# Shaping a minibinder against Protease I

The target is Protease I, represented here by a sequence that may cover only one domain. Its binding site spans helices, strands and loops, where acidic and polar side chains mix with hydrophobic ones.

Target sequence: MANELSGKRVAILAASGVEQVELEQPRKAADDAGASTTLISVDTGEIQAMNGDINPGDTFSVDRAIADVSADDFDALILPGGTCNPDTLRQNGDVIAFVQAIAGAGKPIAAICHAPWTLVEADLVRGKRLTSFPSLRTDIRNAGGDVVDEQVVVDQGLITSRNPDDLDAFCATIVKEFA

The starting binder has 63 residues in three helices: SREEQFREAFERLQELLERMSPEERERRLEYYYYWYEYYKRRGDDYYVYLYDYFIEYIRRRYQ

This is the structural model for those sequences.
């Protein structure tokens, strides 16, 4: 029953192609802990979530477009996975600038599955220990990250996990580290 | 519509696959095998078929 994240403003940044459970469960965990969560995307409207990357799931209403937010508006950032989601995000300059500003302010970032593609693009993995979905390990190493195969890794404000099987640990760690 | 949602998602996936190296595409197949096994354990024949279809699509188109 702790409200460990009471008063925390948590950004969740995702585009269409997001893995539905990797959006829903971290959002629920943060909300249940008392956070104010905001779904940010590249544009207003709705995003299309996916189940296992290729099967369309629910749509989710976007609270704010990336062009309309500042890192100063938030205390922490969650980057859910899916493959097309982080691929879209890493191509958007406003997204990259926002993620860099969050990290530059020393604010925690949680990223799961393929979400670290956005961190690679932002040059935010260099010198950090992290995990990811296995297919990203080479990308992370080439960008200077120390990639490992662990359920959850916390290093220098970065929280990472590998896939939906890690979500319980990922969500528990988010609540702990964002407090 | 459901069909429109699937078409749009498939188009996004095709664009991503075209940007991938052959190595990245092989790792993509590992991801789809993960979901194939996930739904197989749940007995969800529709999604087992769906992932099998996409695995074969990638293999035929890019190999």
């Amino acid at each position: 029953m702790a409200n460990e994240l009471s008063g925390k403003r948590v950004a969740i940044l995702a585009a269409s192609g997001v893995e539905q459970v990797e959006l829903e469960q971290p959002r629920k965990a943060a909300d249940d802990a008392g956070a104010s969560t905001t779904l940010i995307s590249v544009d207003t409207g709705e995003i299309q979530a996916m189940n296992g990357d290729i099967n369309p799931g629910d749509t989710f209403s976007v609270d704010r477009a990336i062009a309309d937010v500042s890192a100063d508006d938030f205390d922490a950032l969650i980057l859910p996975g899916g493959t097309c989601n982080p691929d879209t995000l890493r191509q958007n300059g406003d997204v990259i600038a926002f993620v860099q500003a969050i990290a530059g302010a020393g604010k925690p970032i949680a990223a799961i599955c393929h979400a670290p593609w956005t961190l690679v693009e932002a040059d935010l993995v260099r010198g950090k220990r992290l995990t990811s979905f296995p297919s990203l390990r080479t990308d992370i190493r080439n960008a200077g990250g120390d990639v490992v195969d662990e359920q959850v890794v916390v290093d220098q404000g970065l929280i990472t996990s590998r896939n939906p099987d890690d979500l319980d640990a990922f969500c528990a760690t988010i609540v702990k580290e964002f407090a | 519509s459901r069909e429109e949602q699937f078409r749009e998602a498939f188009e996004r996936l095709q664009e991503l696959l075209e940007r991938m190296s052959p190595e990245e595409r092989e790792r993509r197949l590992e991801y789809y095998y993960y979901w194939y096994e996930y739904y197989k354990r749940r007995g969800d024949d529709y999604y087992v078929y769906l992932y099998d279809y996409f695995i074969e699509y990638i293999r035929r188109r890019y190999q």

None of these binders has been made or assayed, so all structures and outcomes are computed. Each variant makes one swap in the baseline, the best binder up to that point.

## Contacts across the three helices

Binder Tyr34, in helix 2, only grazes target Asn163, Pro164 and Asp165. What does Y34K do?

Prediction: The variant scores below the baseline, and Tyr34 stays. It cannot be placed reliably on the target, so contacts offer no explanation.

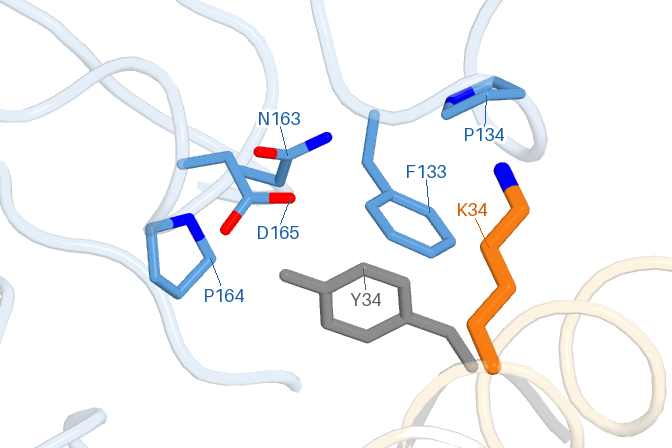
Y34K overlaid on the earlier pose, with the old side chain gray, the new one orange, and target residues including Phe133, Pro164 and Asp165 blue. Each close-up shows one of several predicted models, with close polar atoms joined by dashes; the text goes by what most predictions agree on, which may be fewer bonds.

In helix 1, binder Leu13 brushes target Asp53, Ile54 and Cys84. How does L13I fare?

Prediction: Computed binding goes up, and L13I joins the baseline. Isoleucine touches the same residues just as lightly. Elsewhere, binder Tyr31, Arg41 and Tyr51 gain contacts with target Cys113, Asp165 and Asn55, respectively, while binder Arg2 and Tyr47 lose hydrogen bonds to that asparagine. The benefit may come from a subtle reseating.

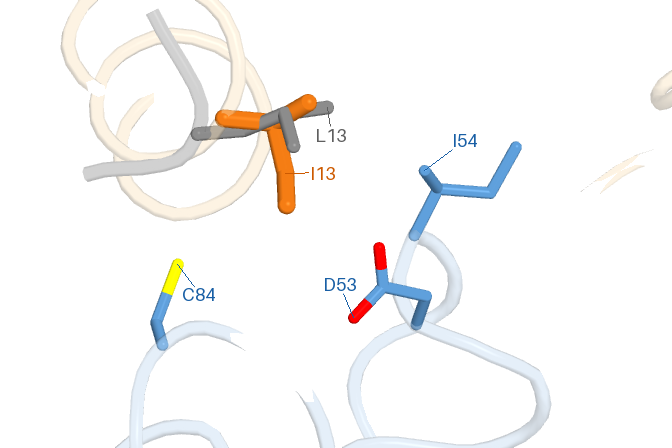
L13I beside target Asp53, Ile54 and Cys84.

What about L50Q in helix 3, where the binder's leucine rests against target Ile54?

Prediction: This is a predicted gain, and it is carried forward. Glutamine keeps the packing and hydrogen-bonds to target Asn55. Its amide probably suits this partly polar spot better than pure hydrocarbon.

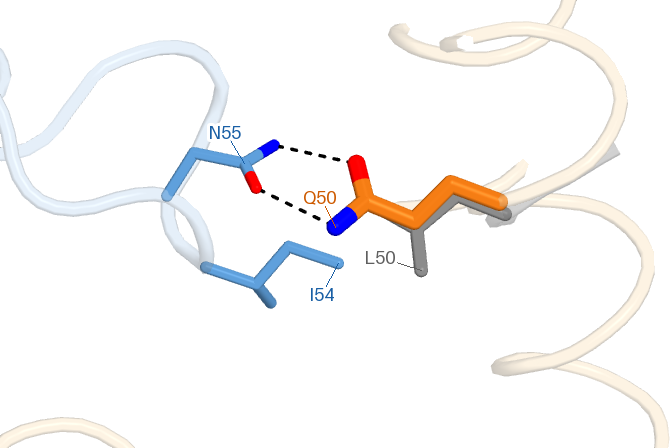
L50Q with target Ile54 and Asn55.

## The face of helix 1

Binder Ala9 lies against target Met50. What follows from A9P?

Prediction: The variant scores about level with the baseline and is not kept. Proline still meets target Met50, though some contacts elsewhere slip. Its usual tendency to disrupt helices brings no clear penalty here.

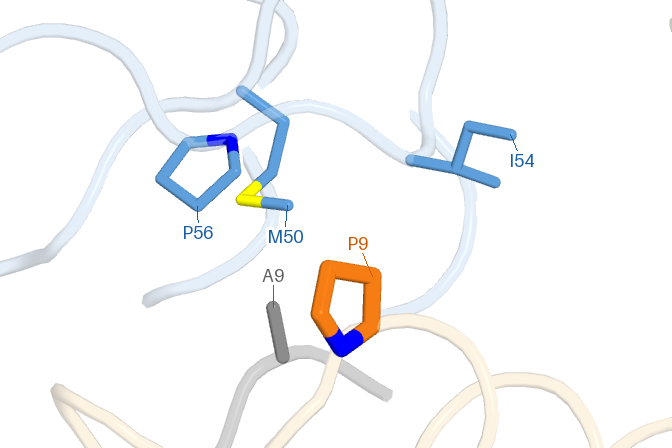
A9P near target Met50, Ile54 and Pro56.

How does R12Q turn out, given that binder Arg12 touches target Cys84?

Prediction: Computed binding goes down sharply. Glutamine retains that contact, but binder Gln5, Met20 and Gln50 lose theirs with target Gln48, Trp117 and Ile54, respectively. Arginine's length or charge may help position the binder, though the local contacts do not show how.

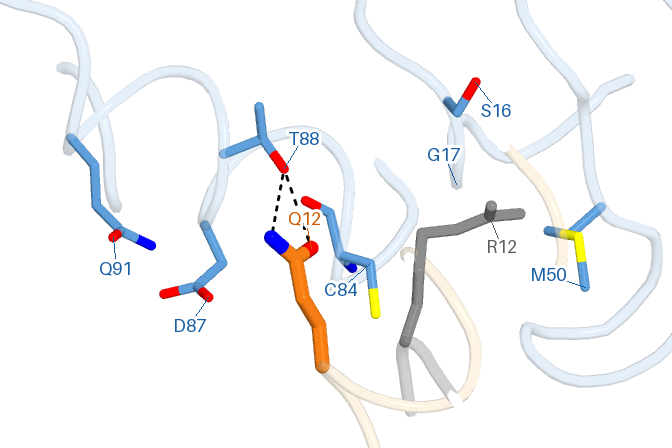
R12Q among target residues including Ser16, Cys84 and Asp87.

Binder Leu16 sits against target Thr83 and Asp87. What happens with L16F?

Prediction: The swap is predicted to diminish binding. Phenylalanine additionally reaches target Cys84 and Trp117, while binder Met20 loses contact with that tryptophan. The larger ring may crowd its neighbors.

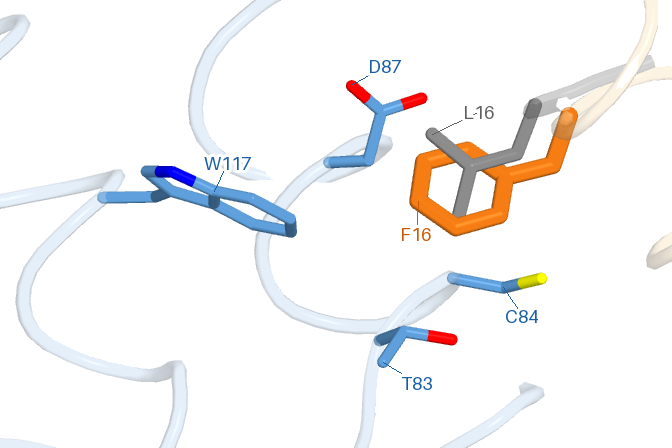
L16F with target Thr83, Cys84, Asp87 and Trp117.

## Helix 2 and the turn from helix 1

Binder Tyr34 now lies against target Phe133, Asn163 and Pro164 and hydrogen-bonds to the backbone and side chain of target Asp165. What does Y34F change?

Prediction: The result is a predicted loss. The ring keeps its packing, but the hydrogen bonds disappear, suggesting that the hydroxyl matters.

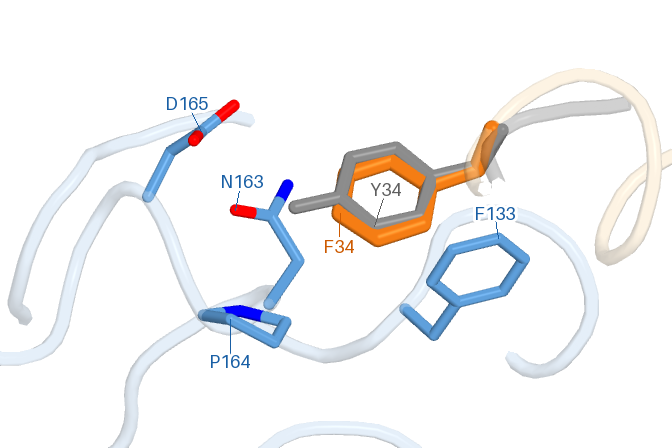
Y34F beside target Phe133, Asn163, Pro164 and Asp165.

At the end of helix 1, binder Arg19 forms a salt bridge with target Asp87. How does R19Y compare?

Prediction: It scores far below the baseline. Tyrosine finds no lasting partner, and binder Gln5, Phe6 and Ala9 also lose contacts. Breaking the link to target Asp87 may loosen the whole helix.

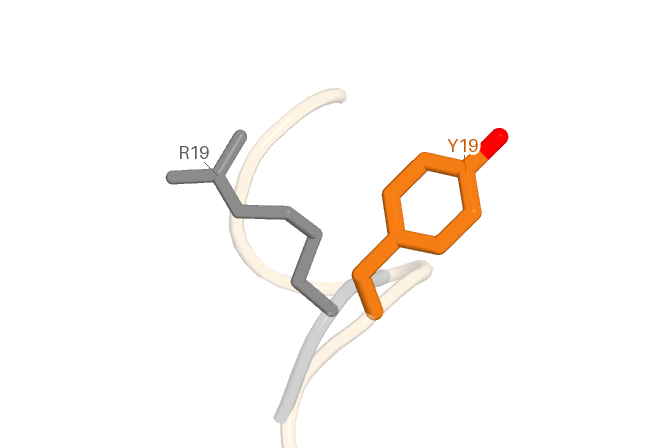
R19Y with the old binder overlaid on the new pose and no target residue near enough to draw.

In the adjoining loop, binder Met20 leans on target Trp117. What comes of M20L?

Prediction: The swap is predicted to boost binding and enters the baseline. Leucine makes no persistent target contact, so the contacts leave this gain unexplained.

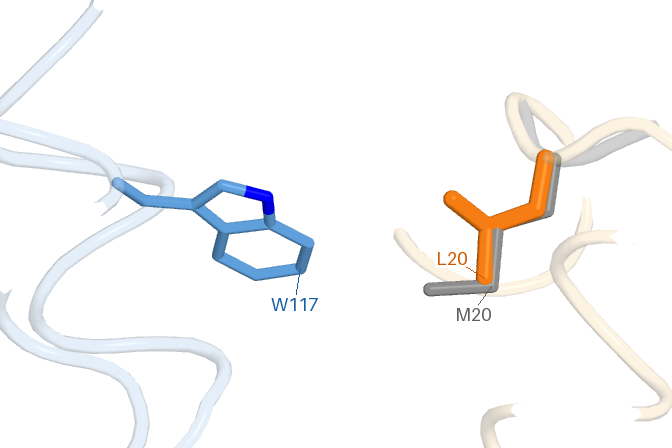
M20L near target Trp117.

Binder Trp35, in helix 2, spans target Glu19, Gly52 and Pro164. What is the effect of W35L?

Prediction: Computed binding goes down. Leucine has no stable contact with the target, and binder Ile13 and Tyr31 lose some packing. It is probably too small to cover the same surface.

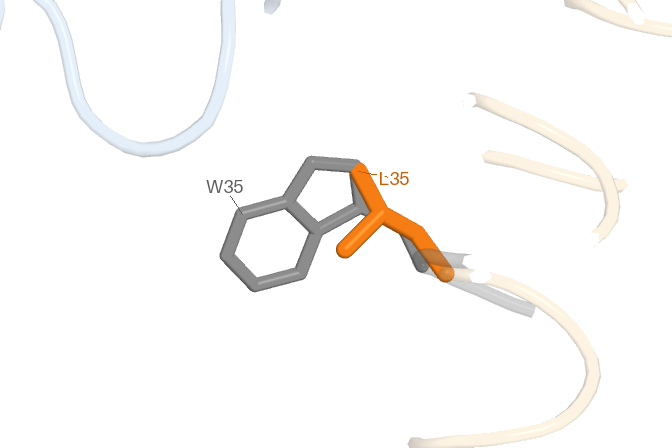
W35L with the old binder superposed on the new pose and no target residue within drawing range.

Farther along helix 2, binder Arg41 pairs with target Asp165. Where does R41A land?

Prediction: It scores below the baseline. Alanine makes no lasting target contact, and the missing salt bridge is the likely cost.

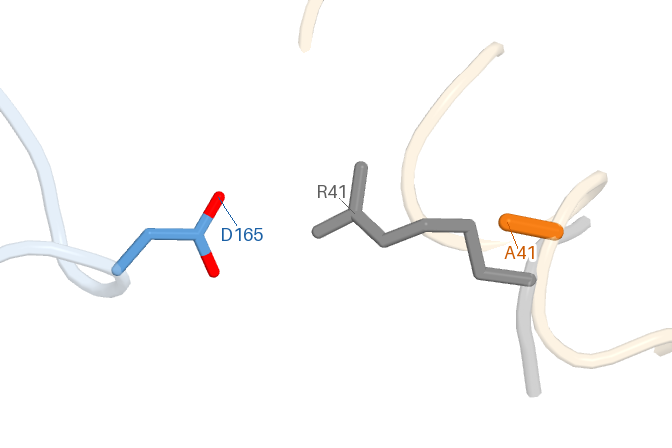
R41A opposite target Asp165.

## The edge and center of the interface

Early in helix 1, binder Phe6 rests on target Pro56. What does F6Q bring?

Prediction: Computed binding is essentially unchanged, so Phe6 stays. Glutamine keeps that contact and hydrogen-bonds to the backbone of target Ile54, perhaps offsetting the loss of the ring.

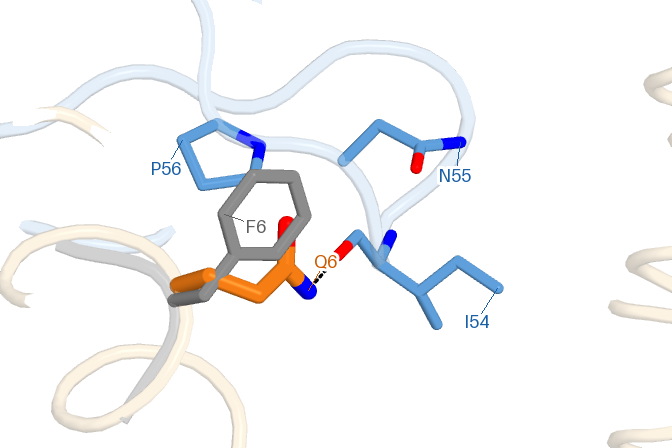
F6Q with target Ile54, Asn55 and Pro56.

Binder Arg28, in helix 2, forms a salt bridge with target Asp53 and both touches and hydrogen-bonds to target Thr83. What does the charge reversal R28E do?

Prediction: It brings a large predicted gain and is kept. Glutamate hydrogen-bonds to target His114 and Ser135 and nestles against target His114 and Trp117, while binder Glu30 gains contact with target Phe133. A carboxylate accepts hydrogen bonds well, and these new partners apparently outweigh the old salt bridge.

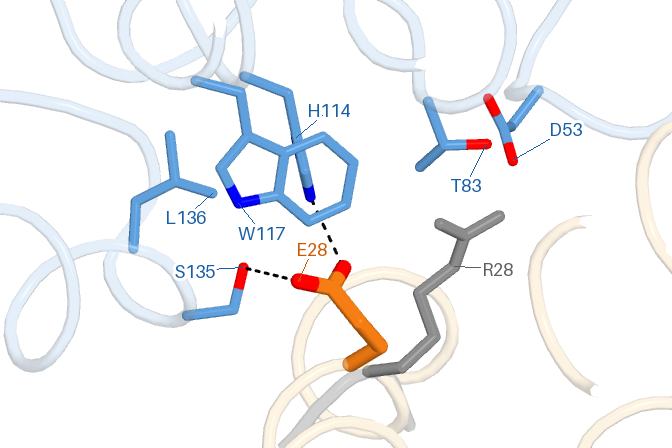
R28E among target Asp53, Thr83, His114, Trp117 and Ser135.

With binder Trp35 still covering target Glu19, Gly52 and Pro164, how does W35R fare?

Prediction: The swap is predicted to diminish binding greatly. Arginine forms a salt bridge with target Glu19 and touches target Gly52, but leaves target Pro164, and binder Tyr31 and Tyr32 shed some contacts. As with leucine, the broad indole ring seems hard to replace.

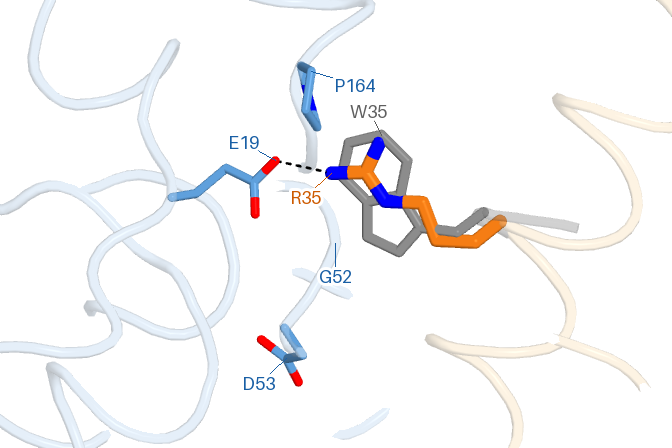
W35R with target Glu19, Gly52, Asp53 and Pro164.

## Around target Asp87 and Asp165

Binder Arg19 pairs with target Asp87 and also sits near the like charge of target Arg90. What happens with R19H?

Prediction: There is no clear predicted gain or loss, and Arg19 remains. Histidine hydrogen-bonds to target Asp87 and avoids the charge conflict. Set beside the tyrosine result, this suggests that a polar link matters more than a full charge.

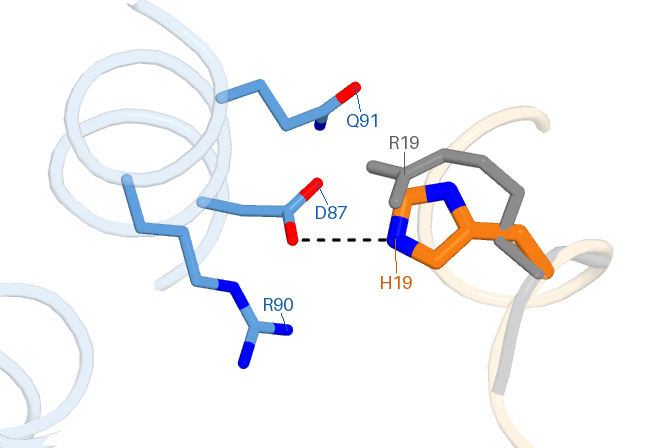
R19H near target Asp87, Arg90 and Gln91.

Binder Arg12 now contacts target Ser16 and Cys84. How does R12H compare?

Prediction: The variant scores below the baseline. Histidine keeps target Cys84 and hydrogen-bonds to target Asp87, but misses target Ser16. Elsewhere, losses include the salt bridge from binder Arg27 to target Asp139. Like glutamine, histidine may lack the necessary reach or charge.

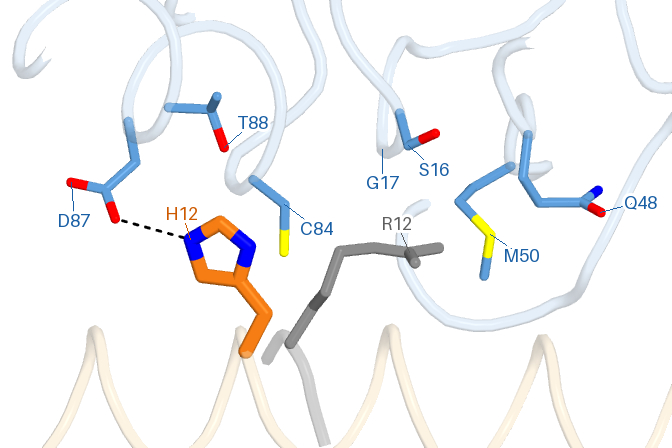
R12H amid target residues including Ser16, Cys84 and Asp87.

Binder Tyr34 still meets target Phe133, Asn163 and Pro164 and hydrogen-bonds to target Asp165. What does Y34T do?

Prediction: The predicted loss is large. Threonine merely skims target Phe133, and binder Arg41 loses its salt bridge. A hydroxyl on so short a side chain probably cannot substitute for one held out by a ring.

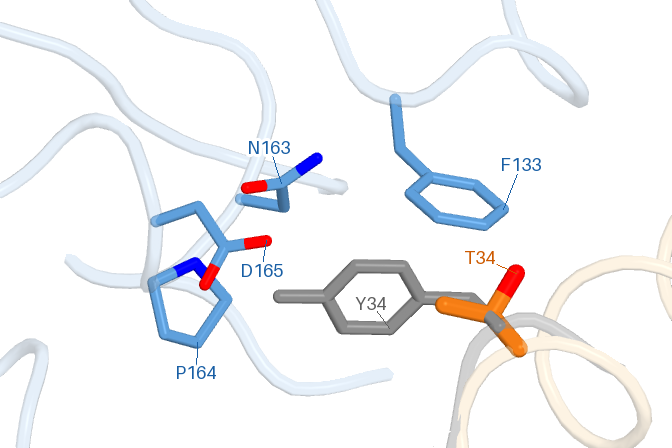
Y34T beside target Phe133, Asn163, Pro164 and Asp165.

## The interface as a whole

The best design carries L13I+M20L+R28E+L50Q and scores far above the start, with a confidently modelled interface.

Final sequence: SREEQFREAFERIQELLERLSPEERERELEYYYYWYEYYKRRGDDYYVYQYDYFIEYIRRRYQ

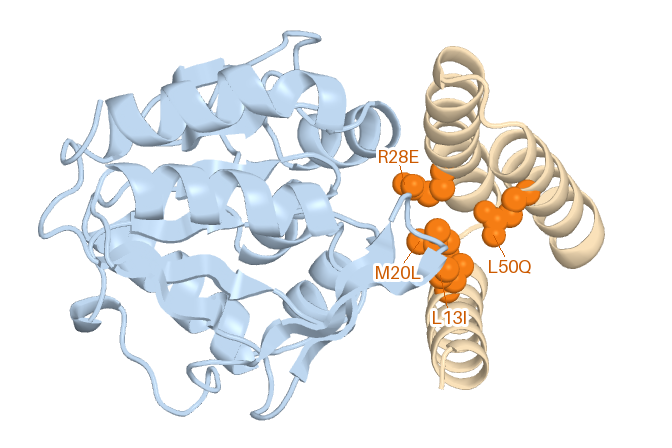
The final complex, with the target pale blue, the binder pale orange and the side chains changed by L13I+M20L+R28E+L50Q as orange spheres.

On binder helix 2, the predictions favor glutamate at position 28, facing target His114 and Ser135, and large aromatic residues at 34 and 35. Tyrosine at 34 supplies both ring packing and hydrogen bonds to target Asp165, which also pairs with binder Arg41. Tryptophan at 35 covers target Glu19, Gly52 and Pro164.

On binder helix 1, they favor arginine at 12, isoleucine at 13, leucine at 16, and arginine or histidine at 19 to engage target Asp87. Positions 6 and 9 tolerate the swaps tried. Leucine is preferred to methionine at loop position 20, and glutamine at 50 suits target Ile54 and Asn55.

The predictions argue against replacing the binder's aromatics at 34 and 35, shortening its arginines at 12 and 41, or placing phenylalanine at 16 or tyrosine at 19. A salt bridge alone is a poor guide: arginine forms one at either 28 or 35, yet scores far below the preferred residue at each.